# Designing a minibinder for Magnetococcales acylphosphatase

Target, acylphosphatase from Magnetococcales: MTQDLLLHKRLVVVGRVQGVYYRVSTQQEAEKLGVRGWVKNRPDGAVEIEVHGSPSSVAALVAWCQHGPPGARVESVTSDDCPAVEYPDFQIIRP

Starting binder, the first template: MSLEERVENLRRRTKERTEFAEEHLKRKKLGLISPPQEENFKDELYMLIELIKEVEELADFKLTKKQEKILKKAIKIY

Here is the predicted structure of the unmutated complex.
């Protein structure tokens, strides 16, 4: 049996990314891809995301984050490794 | 970041977020808002109110009449 390999990433999305339904759109995309974690709005205007999933699913979500929902204007997405955590789903963190 | 850069950032975000609120309210009136979008907007409205308080404390900032109308309508609904 092949072993499942997971990636664990922390993303920071900068740009016109709050006030465009970015969090709800990210959750929908993550659910489609089977990615677990969370997304939140930061007070400085950025969106912060934690993603855990297969390499292909995480790569797809990161690629989606480069564009986001139709109203978004993404200036940058940074990605860093983060500790492995098992989440049951993908949640929006409320302010 | 300088105070001037910070104020400019806050003014721009206030404008952008108020425009979003206007569009959200139009879509809501037309029945085009999903339950997840509704919850998202409640958060965005809360954060917009906090943003306005911050820029008003840091600068001689006034909402336009159009912006005030949009904000009042959103608060009444939510």
């Amino acid at each position: 049996m092949t072993q499942d390999l997971l990636l664990h990433k922390r993303l920071v999305v900068v740009g016109r990314v709050q006030g465009v339904y970015y969090r709800v759109s990210t959750q929908q995309e993550a659910e489609k891809l089977g990615v677990r974690g969370w997304v939140k709005n930061r007070p400085d205007g950025a969106v912060e995301i934690e993603v855990h999933g297969s390499p292909s699913s995480v790569a797809a979500l990161v690629a989606w984050c480069q564009h986001g929902p139709p109203g978004a204007r993404v200036e940058s997405v940074t990605s860093d490794d983060c500790p492995a955590v098992e989440y049951p789903d993908f949640q929006i963190i409320r302010p | 970041m300088s105070l001037e850069e910070r104020v400019e950032n806050l003014r721009r975000r206030t404008k952008e977020r108020t425009e979003f609120a206007e569009e959200h309210l139009k879509r809501k009136k037309l029945g085009l808002i999903s339950p997840p979008q509704e919850e998202n907007f409640k958060d965005e409205l809360y954060m917009l109110i906090e943003l306005i308080k911050e820029v008003e404390e840091l600068a001689d900032f006034k909402l336009t009449k159009k912006q005030e109308k949009i904000l009042k309508k959103a608060i009444k609904i939510y």

All structures and binding changes here are computational predictions, not experimental observations.

## Candidate 1

Is there any binding benefit from p.Arg13Met in binder helix 1 with p.Gln37Met, p.Glu39Ile and p.Asn40Glu in helix 2?

Result: Yes, a predicted benefit, and this becomes the template. Glu40 keeps asparagine's packing against target Tyr21 and Val24, adding a salt bridge to Arg23 and hydrogen bonds to the Tyr22, Arg23 and Val24 backbone. A carboxylate plausibly suits this opening turn of a target helix, though no substitution is tested alone.

Met37 still rests on target Tyr21, Ile39 trades a salt bridge with target Arg94 for packing, and Met13 gives up a hydrogen bond to the target's Pro43 backbone.

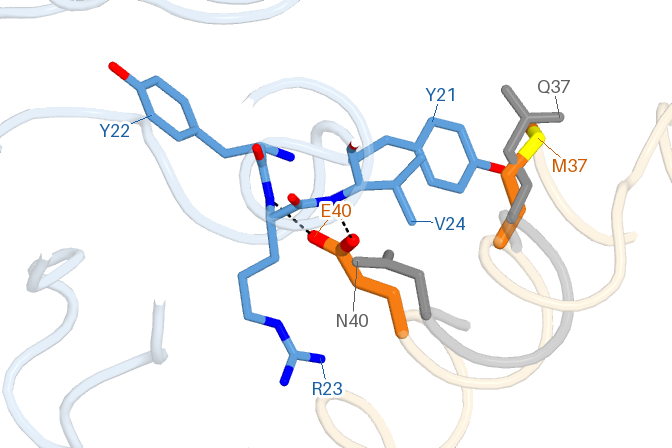
Binder p.Asn40Glu and p.Gln37Met beside target Tyr21 through Val24, with old side chains gray, new ones orange and target residues blue. Throughout, dashed lines are the polar contacts of just the one model drawn; the description keeps to bonds found in a majority of the models.

## Candidate 2

Do p.Glu16Lys and p.Arg17Phe in helix 1, with p.Ile39Met and p.Asp43Arg in helix 2, make the binder stick better?

Result: No, predicted binding is far worse, with no reliable pose. Binder Asp43 had paired with target Arg23 and Arg94, and Glu16 lay against target Arg16. Positive charges there may be repelled, although the other substitutions could contribute.

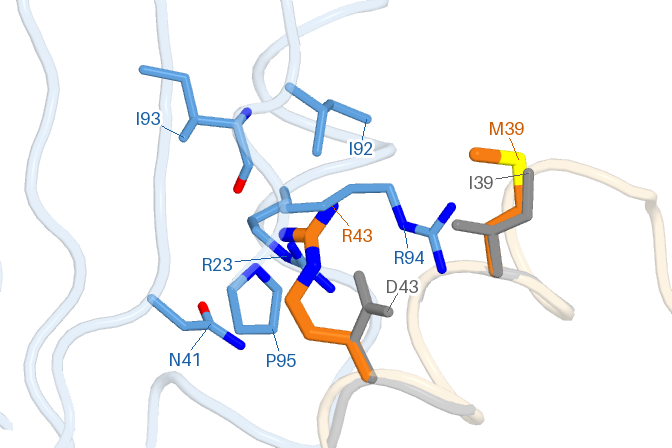
p.Asp43Arg and p.Ile39Met, overlaid on the template's pose, near target Arg23, Arg94 and Pro95.

## Candidate 3

Does p.Phe20Ser in helix 1, with p.Met37Ile in helix 2, weaken or strengthen the association?

Result: It weakens it in the model. Phe20 covered target Gly19, Val20 and Tyr21, whereas serine only hydrogen-bonds to the Gly19 backbone. Ile37 still meets target Tyr21, so lost aromatic packing is the likelier cause.

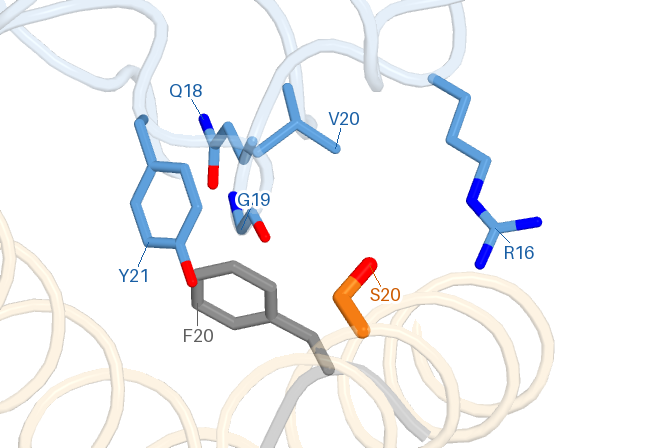
p.Phe20Ser beside target Gly19, Val20 and Tyr21.

## Candidate 4

Does p.Glu44Arg in helix 2 bring any binding benefit?

Result: None. It is a large predicted liability, leaving placement uncertain. Glu44 packed against target Gln18 and hydrogen-bonded to Asn41 and the Gly19 backbone. Arginine is longer and donates hydrogen bonds, so it probably cannot replace this acceptor.

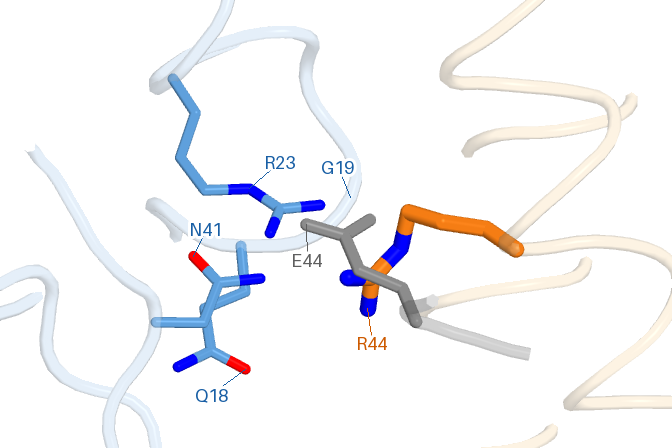
p.Glu44Arg among target Gln18, Gly19, Arg23 and Asn41.

## Candidate 5

Would p.His24Met with p.Arg27Val, both in helix 1, improve the binder's hold?

Result: No, the predicted hold is much poorer, and no convincing pose emerges. His24 both packed against and hydrogen-bonded to target Tyr21, which Arg27 only grazed. Methionine's inability to supply a comparable bond may be responsible.

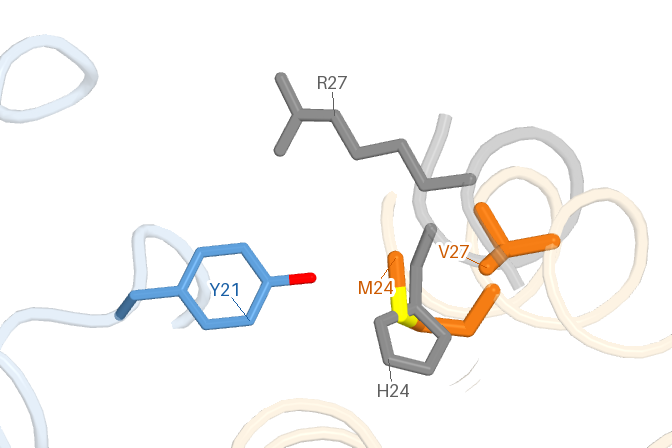
p.His24Met and p.Arg27Val near target Tyr21.

## Candidate 6

Is the association weaker or stronger with p.Ile70Val in helix 3?

Result: Stronger, by prediction, so Val70 enters the template. Neither side chain touches the target consistently, and the contacts do not explain the gain.

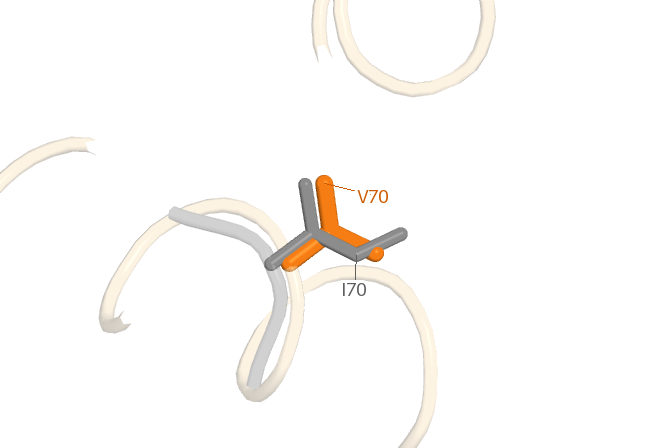
p.Ile70Val, with no target residue near enough to draw.

## Candidate 7

Is anything gained from p.Glu40Ala with p.Asp43Val in helix 2?

Result: Nothing. The predicted loss is large, and the model finds no dependable pose. Neither nonpolar replacement can keep the salt bridges to target Arg23 and Arg94 or the hydrogen bonds to the target helix, which probably anchor the binder.

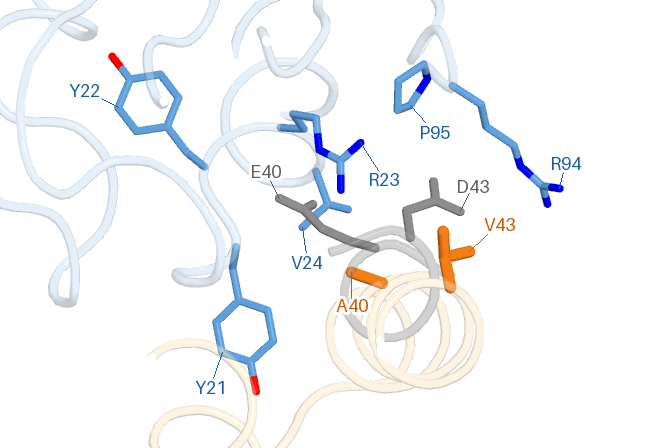
p.Glu40Ala and p.Asp43Val facing target Tyr21 through Val24, Arg94 and Pro95.

## Candidate 8

Does the binder stick better with p.Arg17Leu in helix 1 and p.Pro35Lys in helix 2?

Result: Yes, predicted binding improves, and both join the template. Arg17's hydrogen bond to target Gln18 disappears, and neither new residue makes lasting target contact. Elsewhere, binder Asn9 bonds to the target's Asp44 backbone and binder Met47 settles against target Arg42 and Pro43. The benefit may therefore be indirect.

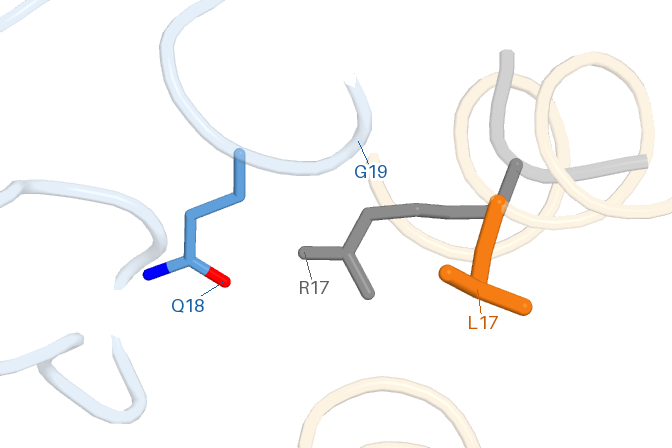
p.Arg17Leu near target Gln18 and Gly19.

## Candidate 9

Does combining p.Phe20Leu in helix 1 with p.Glu40Tyr, p.Asp43Trp and p.Glu44Asn in helix 2 weaken or strengthen binding?

Result: It greatly weakens predicted binding, leaving no trustworthy pose. The acids that engaged target Arg23, Arg94 and nearby backbone are removed, as is the ring over target Gly19 and Tyr21. Lost charge and added bulk could both matter.

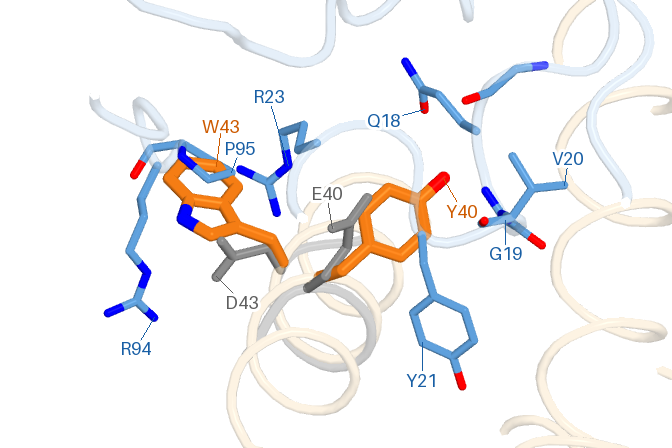
p.Glu40Tyr and p.Asp43Trp, overlaid on the template's pose, near target Tyr21, Arg23, Arg94 and Pro95.

## Candidate 10

Is there any benefit from p.Ile39Thr in helix 2?

Result: No benefit and no harm are predicted, and the template stays. Threonine, also branched but more polar, lies against target Arg94 as isoleucine did, suggesting a tolerant position.

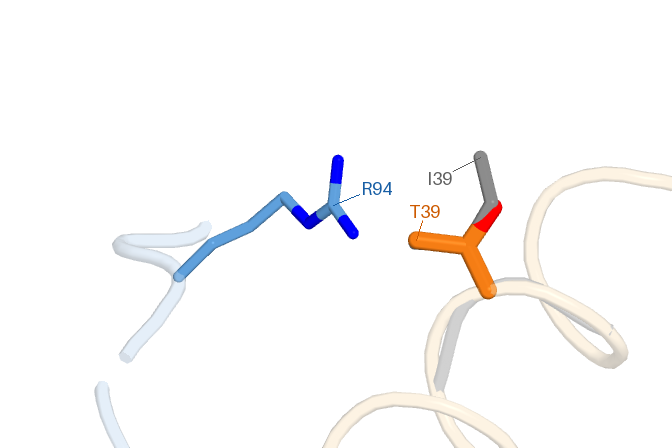
p.Ile39Thr beside target Arg94.

## Candidate 11

Would p.Pro36Val in helix 2 help the binder stick?

Result: No, predicted binding is far worse. Valine still touches target Val24, but binder Asp43 loses packing against target Arg23, and binder Met47 shifts from target Arg42 and Pro43 to Asn41. Proline's rigidity near the start of helix 2 may help position that helix.

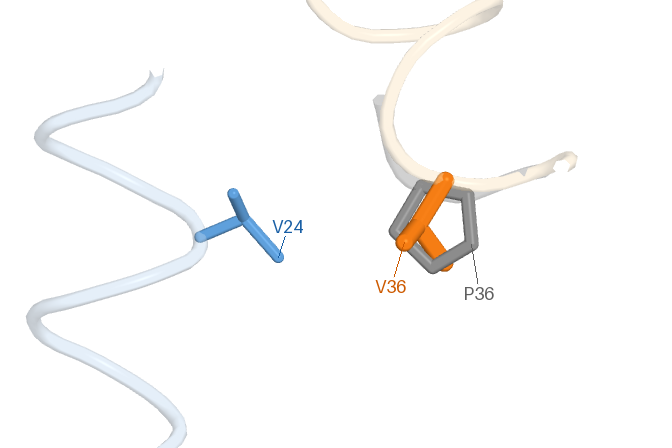
p.Pro36Val beside target Val24.

## Candidate 12

Does p.Glu40Arg in helix 2 weaken or strengthen the association?

Result: It weakens it sharply in the model, with no credible pose. The reversed charge would face target Arg23 and backbone groups suited to an acceptor. This lone substitution supports Glu40 as an anchor.

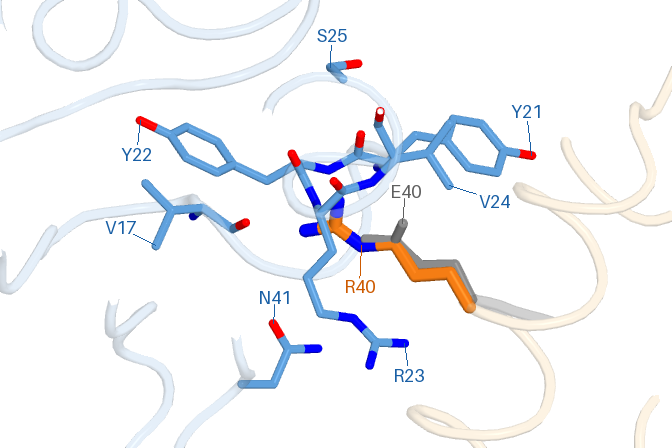
p.Glu40Arg, overlaid on the template's pose, beside target Tyr21 through Val24.

## Candidate 13

Do p.Met37Gln and p.Met47Glu in helix 2 offer any benefit?

Result: Predicted binding is about level, so neither is kept. Gln37 preserves packing on target Tyr21. Position 47 leaves target Arg42 and Pro43 for a salt bridge with Arg23 and contact with Pro95. Gains and losses may cancel.

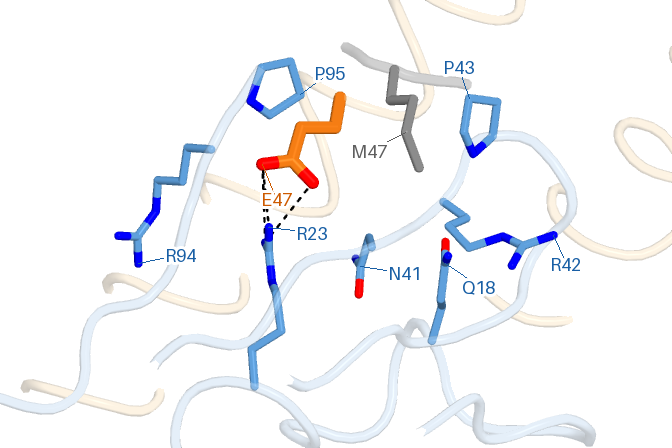
p.Met47Glu near target Arg23, Arg42, Pro43 and Pro95.

## Candidate 14

Does binding improve with p.Glu16Lys and p.Phe20Tyr in helix 1, p.Ile33Met in the following loop and p.Met47Gln in helix 2?

Result: No, it is predicted to be much worse. Position 16 loses touch with target Arg16, and binder Glu19 loses its salt bridge there, consistent with repulsion by lysine. Tyr20 retains its packing and Met33 reaches target Tyr21, but Gln47 abandons target Arg42 and Pro43. No single cause is isolated.

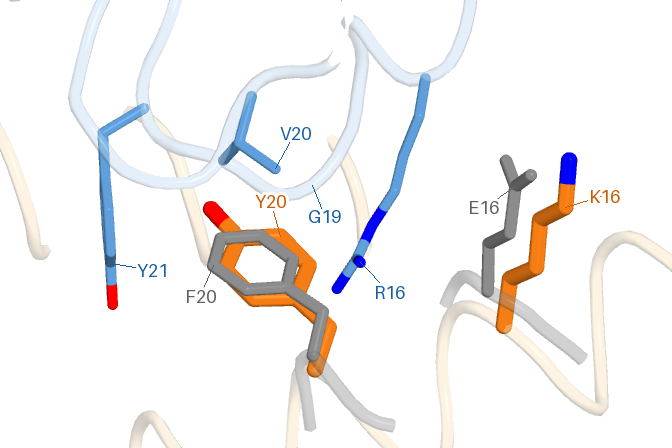
p.Phe20Tyr and p.Glu16Lys near target Arg16, Gly19, Val20 and Tyr21.

## Candidate 15

Is the association weaker or stronger with p.His24Trp in helix 1?

Result: Far weaker, by prediction, and the pose is unresolved. Tryptophan is aromatic and can donate a hydrogen bond, but probably cannot match histidine's compact fit against target Tyr21.

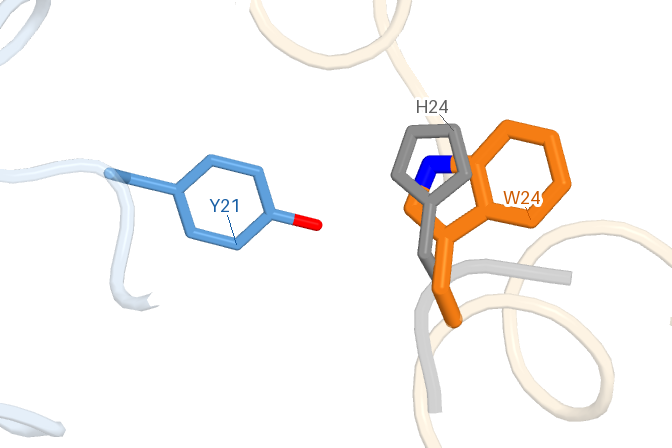
p.His24Trp beside target Tyr21.

## Candidate 16

Is there any benefit from p.Glu40Ile with p.Met47Asp in helix 2?

Result: None. The pair is a large predicted liability, and the binder shifts. Ile40 keeps only packing against target Tyr21, which binder His24 releases. Asp47 forms salt bridges with target Arg23 and Arg94, but these apparently cannot replace Glu40's backbone bonds.

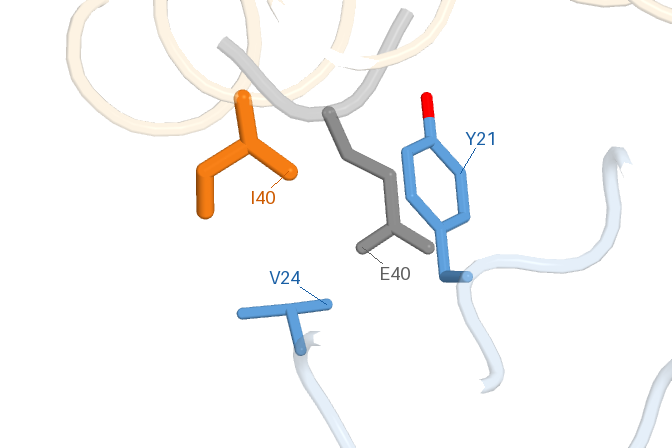
p.Glu40Ile near target Tyr21 and Val24, with the old binder overlaid on the new pose.

## Candidate 17

Do p.Glu16Met and p.Glu19Asp in helix 1 tighten the binder's hold?

Result: No, the predicted hold is weaker. Position 16 moves from target Arg16 to Gln18, while Asp19 loses the salt bridge to Arg16. Aspartate keeps the charge but may be too short.

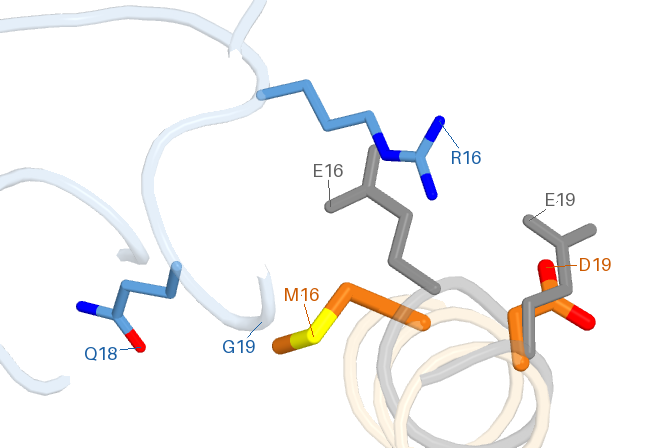
p.Glu16Met and p.Glu19Asp near target Arg16, Gln18 and Gly19.

## Candidate 18

Does p.Asn9Arg in helix 1, with p.Ile39Glu, p.Glu40Lys and p.Leu51Met in helix 2, weaken or strengthen binding?

Result: It weakens predicted binding severely, with no settled pose. Lys40 is the main suspect, since arginine there suffices for a similar loss. Disturbing Asn9's bond to target Asp44 or Leu51's packing on target Pro43 could contribute.

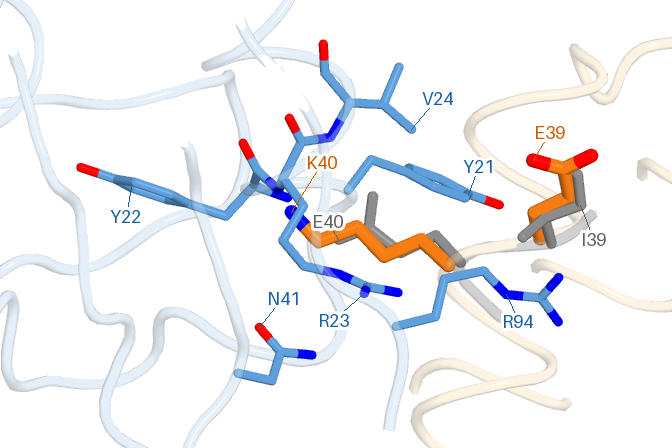
p.Glu40Lys and p.Ile39Glu, overlaid on the template's pose, near target Tyr21 through Val24 and Arg94.

## Candidate 19

Is anything gained from p.Ile39Glu in helix 2 with p.Val70Ile in helix 3?

Result: No predicted gain or harm, so the template stands. Glu39 adds a salt bridge to its packing on target Arg94, while position 70 still lacks steady target contact. That bridge could be offsetting the loss of Val70, but the effects are not separated.

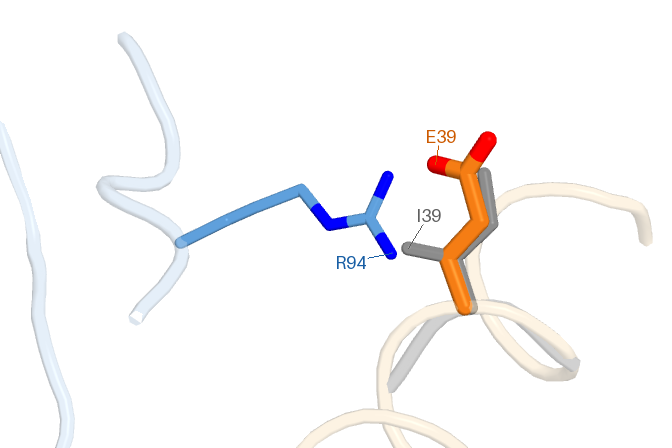
p.Ile39Glu beside target Arg94.

## What the predictions favor

Candidate 8 is the overall best, with a confidently modelled interface and far better predicted binding than the start. It carries p.Arg13Met, p.Arg17Leu, p.Pro35Lys, p.Gln37Met, p.Glu39Ile, p.Asn40Glu and p.Ile70Val.

Final binder: MSLEERVENLRRMTKELTEFAEEHLKRKKLGLISKPMEIEFKDELYMLIELIKEVEELADFKLTKKQEKVLKKAIKIY

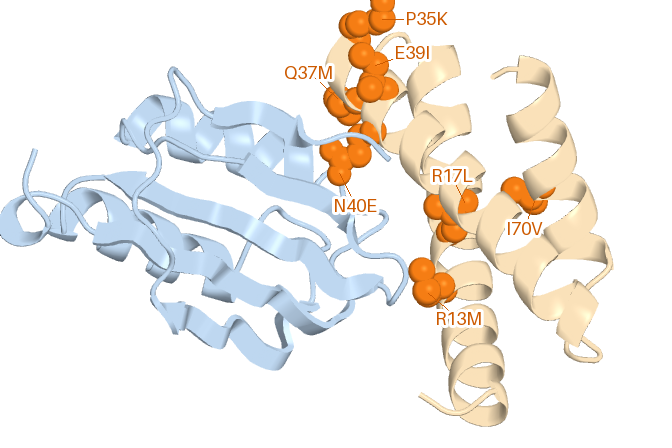
The final complex, with the target pale blue, the binder pale orange and side chains that differ from the start as orange spheres.

The predictions favor an acidic face on binder helix 2. Glu40 engages target Arg23 and the surrounding backbone, Asp43 pairs with target Arg23 and Arg94, and Glu44 bonds to target Gly19 and Asn41. Support is strongest for positions 40 and 44, each tested alone.

Around target Tyr21, they favor binder Phe20 for packing and His24 for a compact, hydrogen-bonding fit. They also favor binder Pro36 beside target Val24, and glutamates at binder positions 16 and 19 beside target Arg16. Binder positions 37, 39 and 47 appear more accommodating.

The changes to avoid are positive charge or nonpolar replacements at the acidic anchors, a tiny side chain at position 20, extra bulk at 24 and loss of Pro36. An extra salt bridge elsewhere does not by itself promise better predicted binding.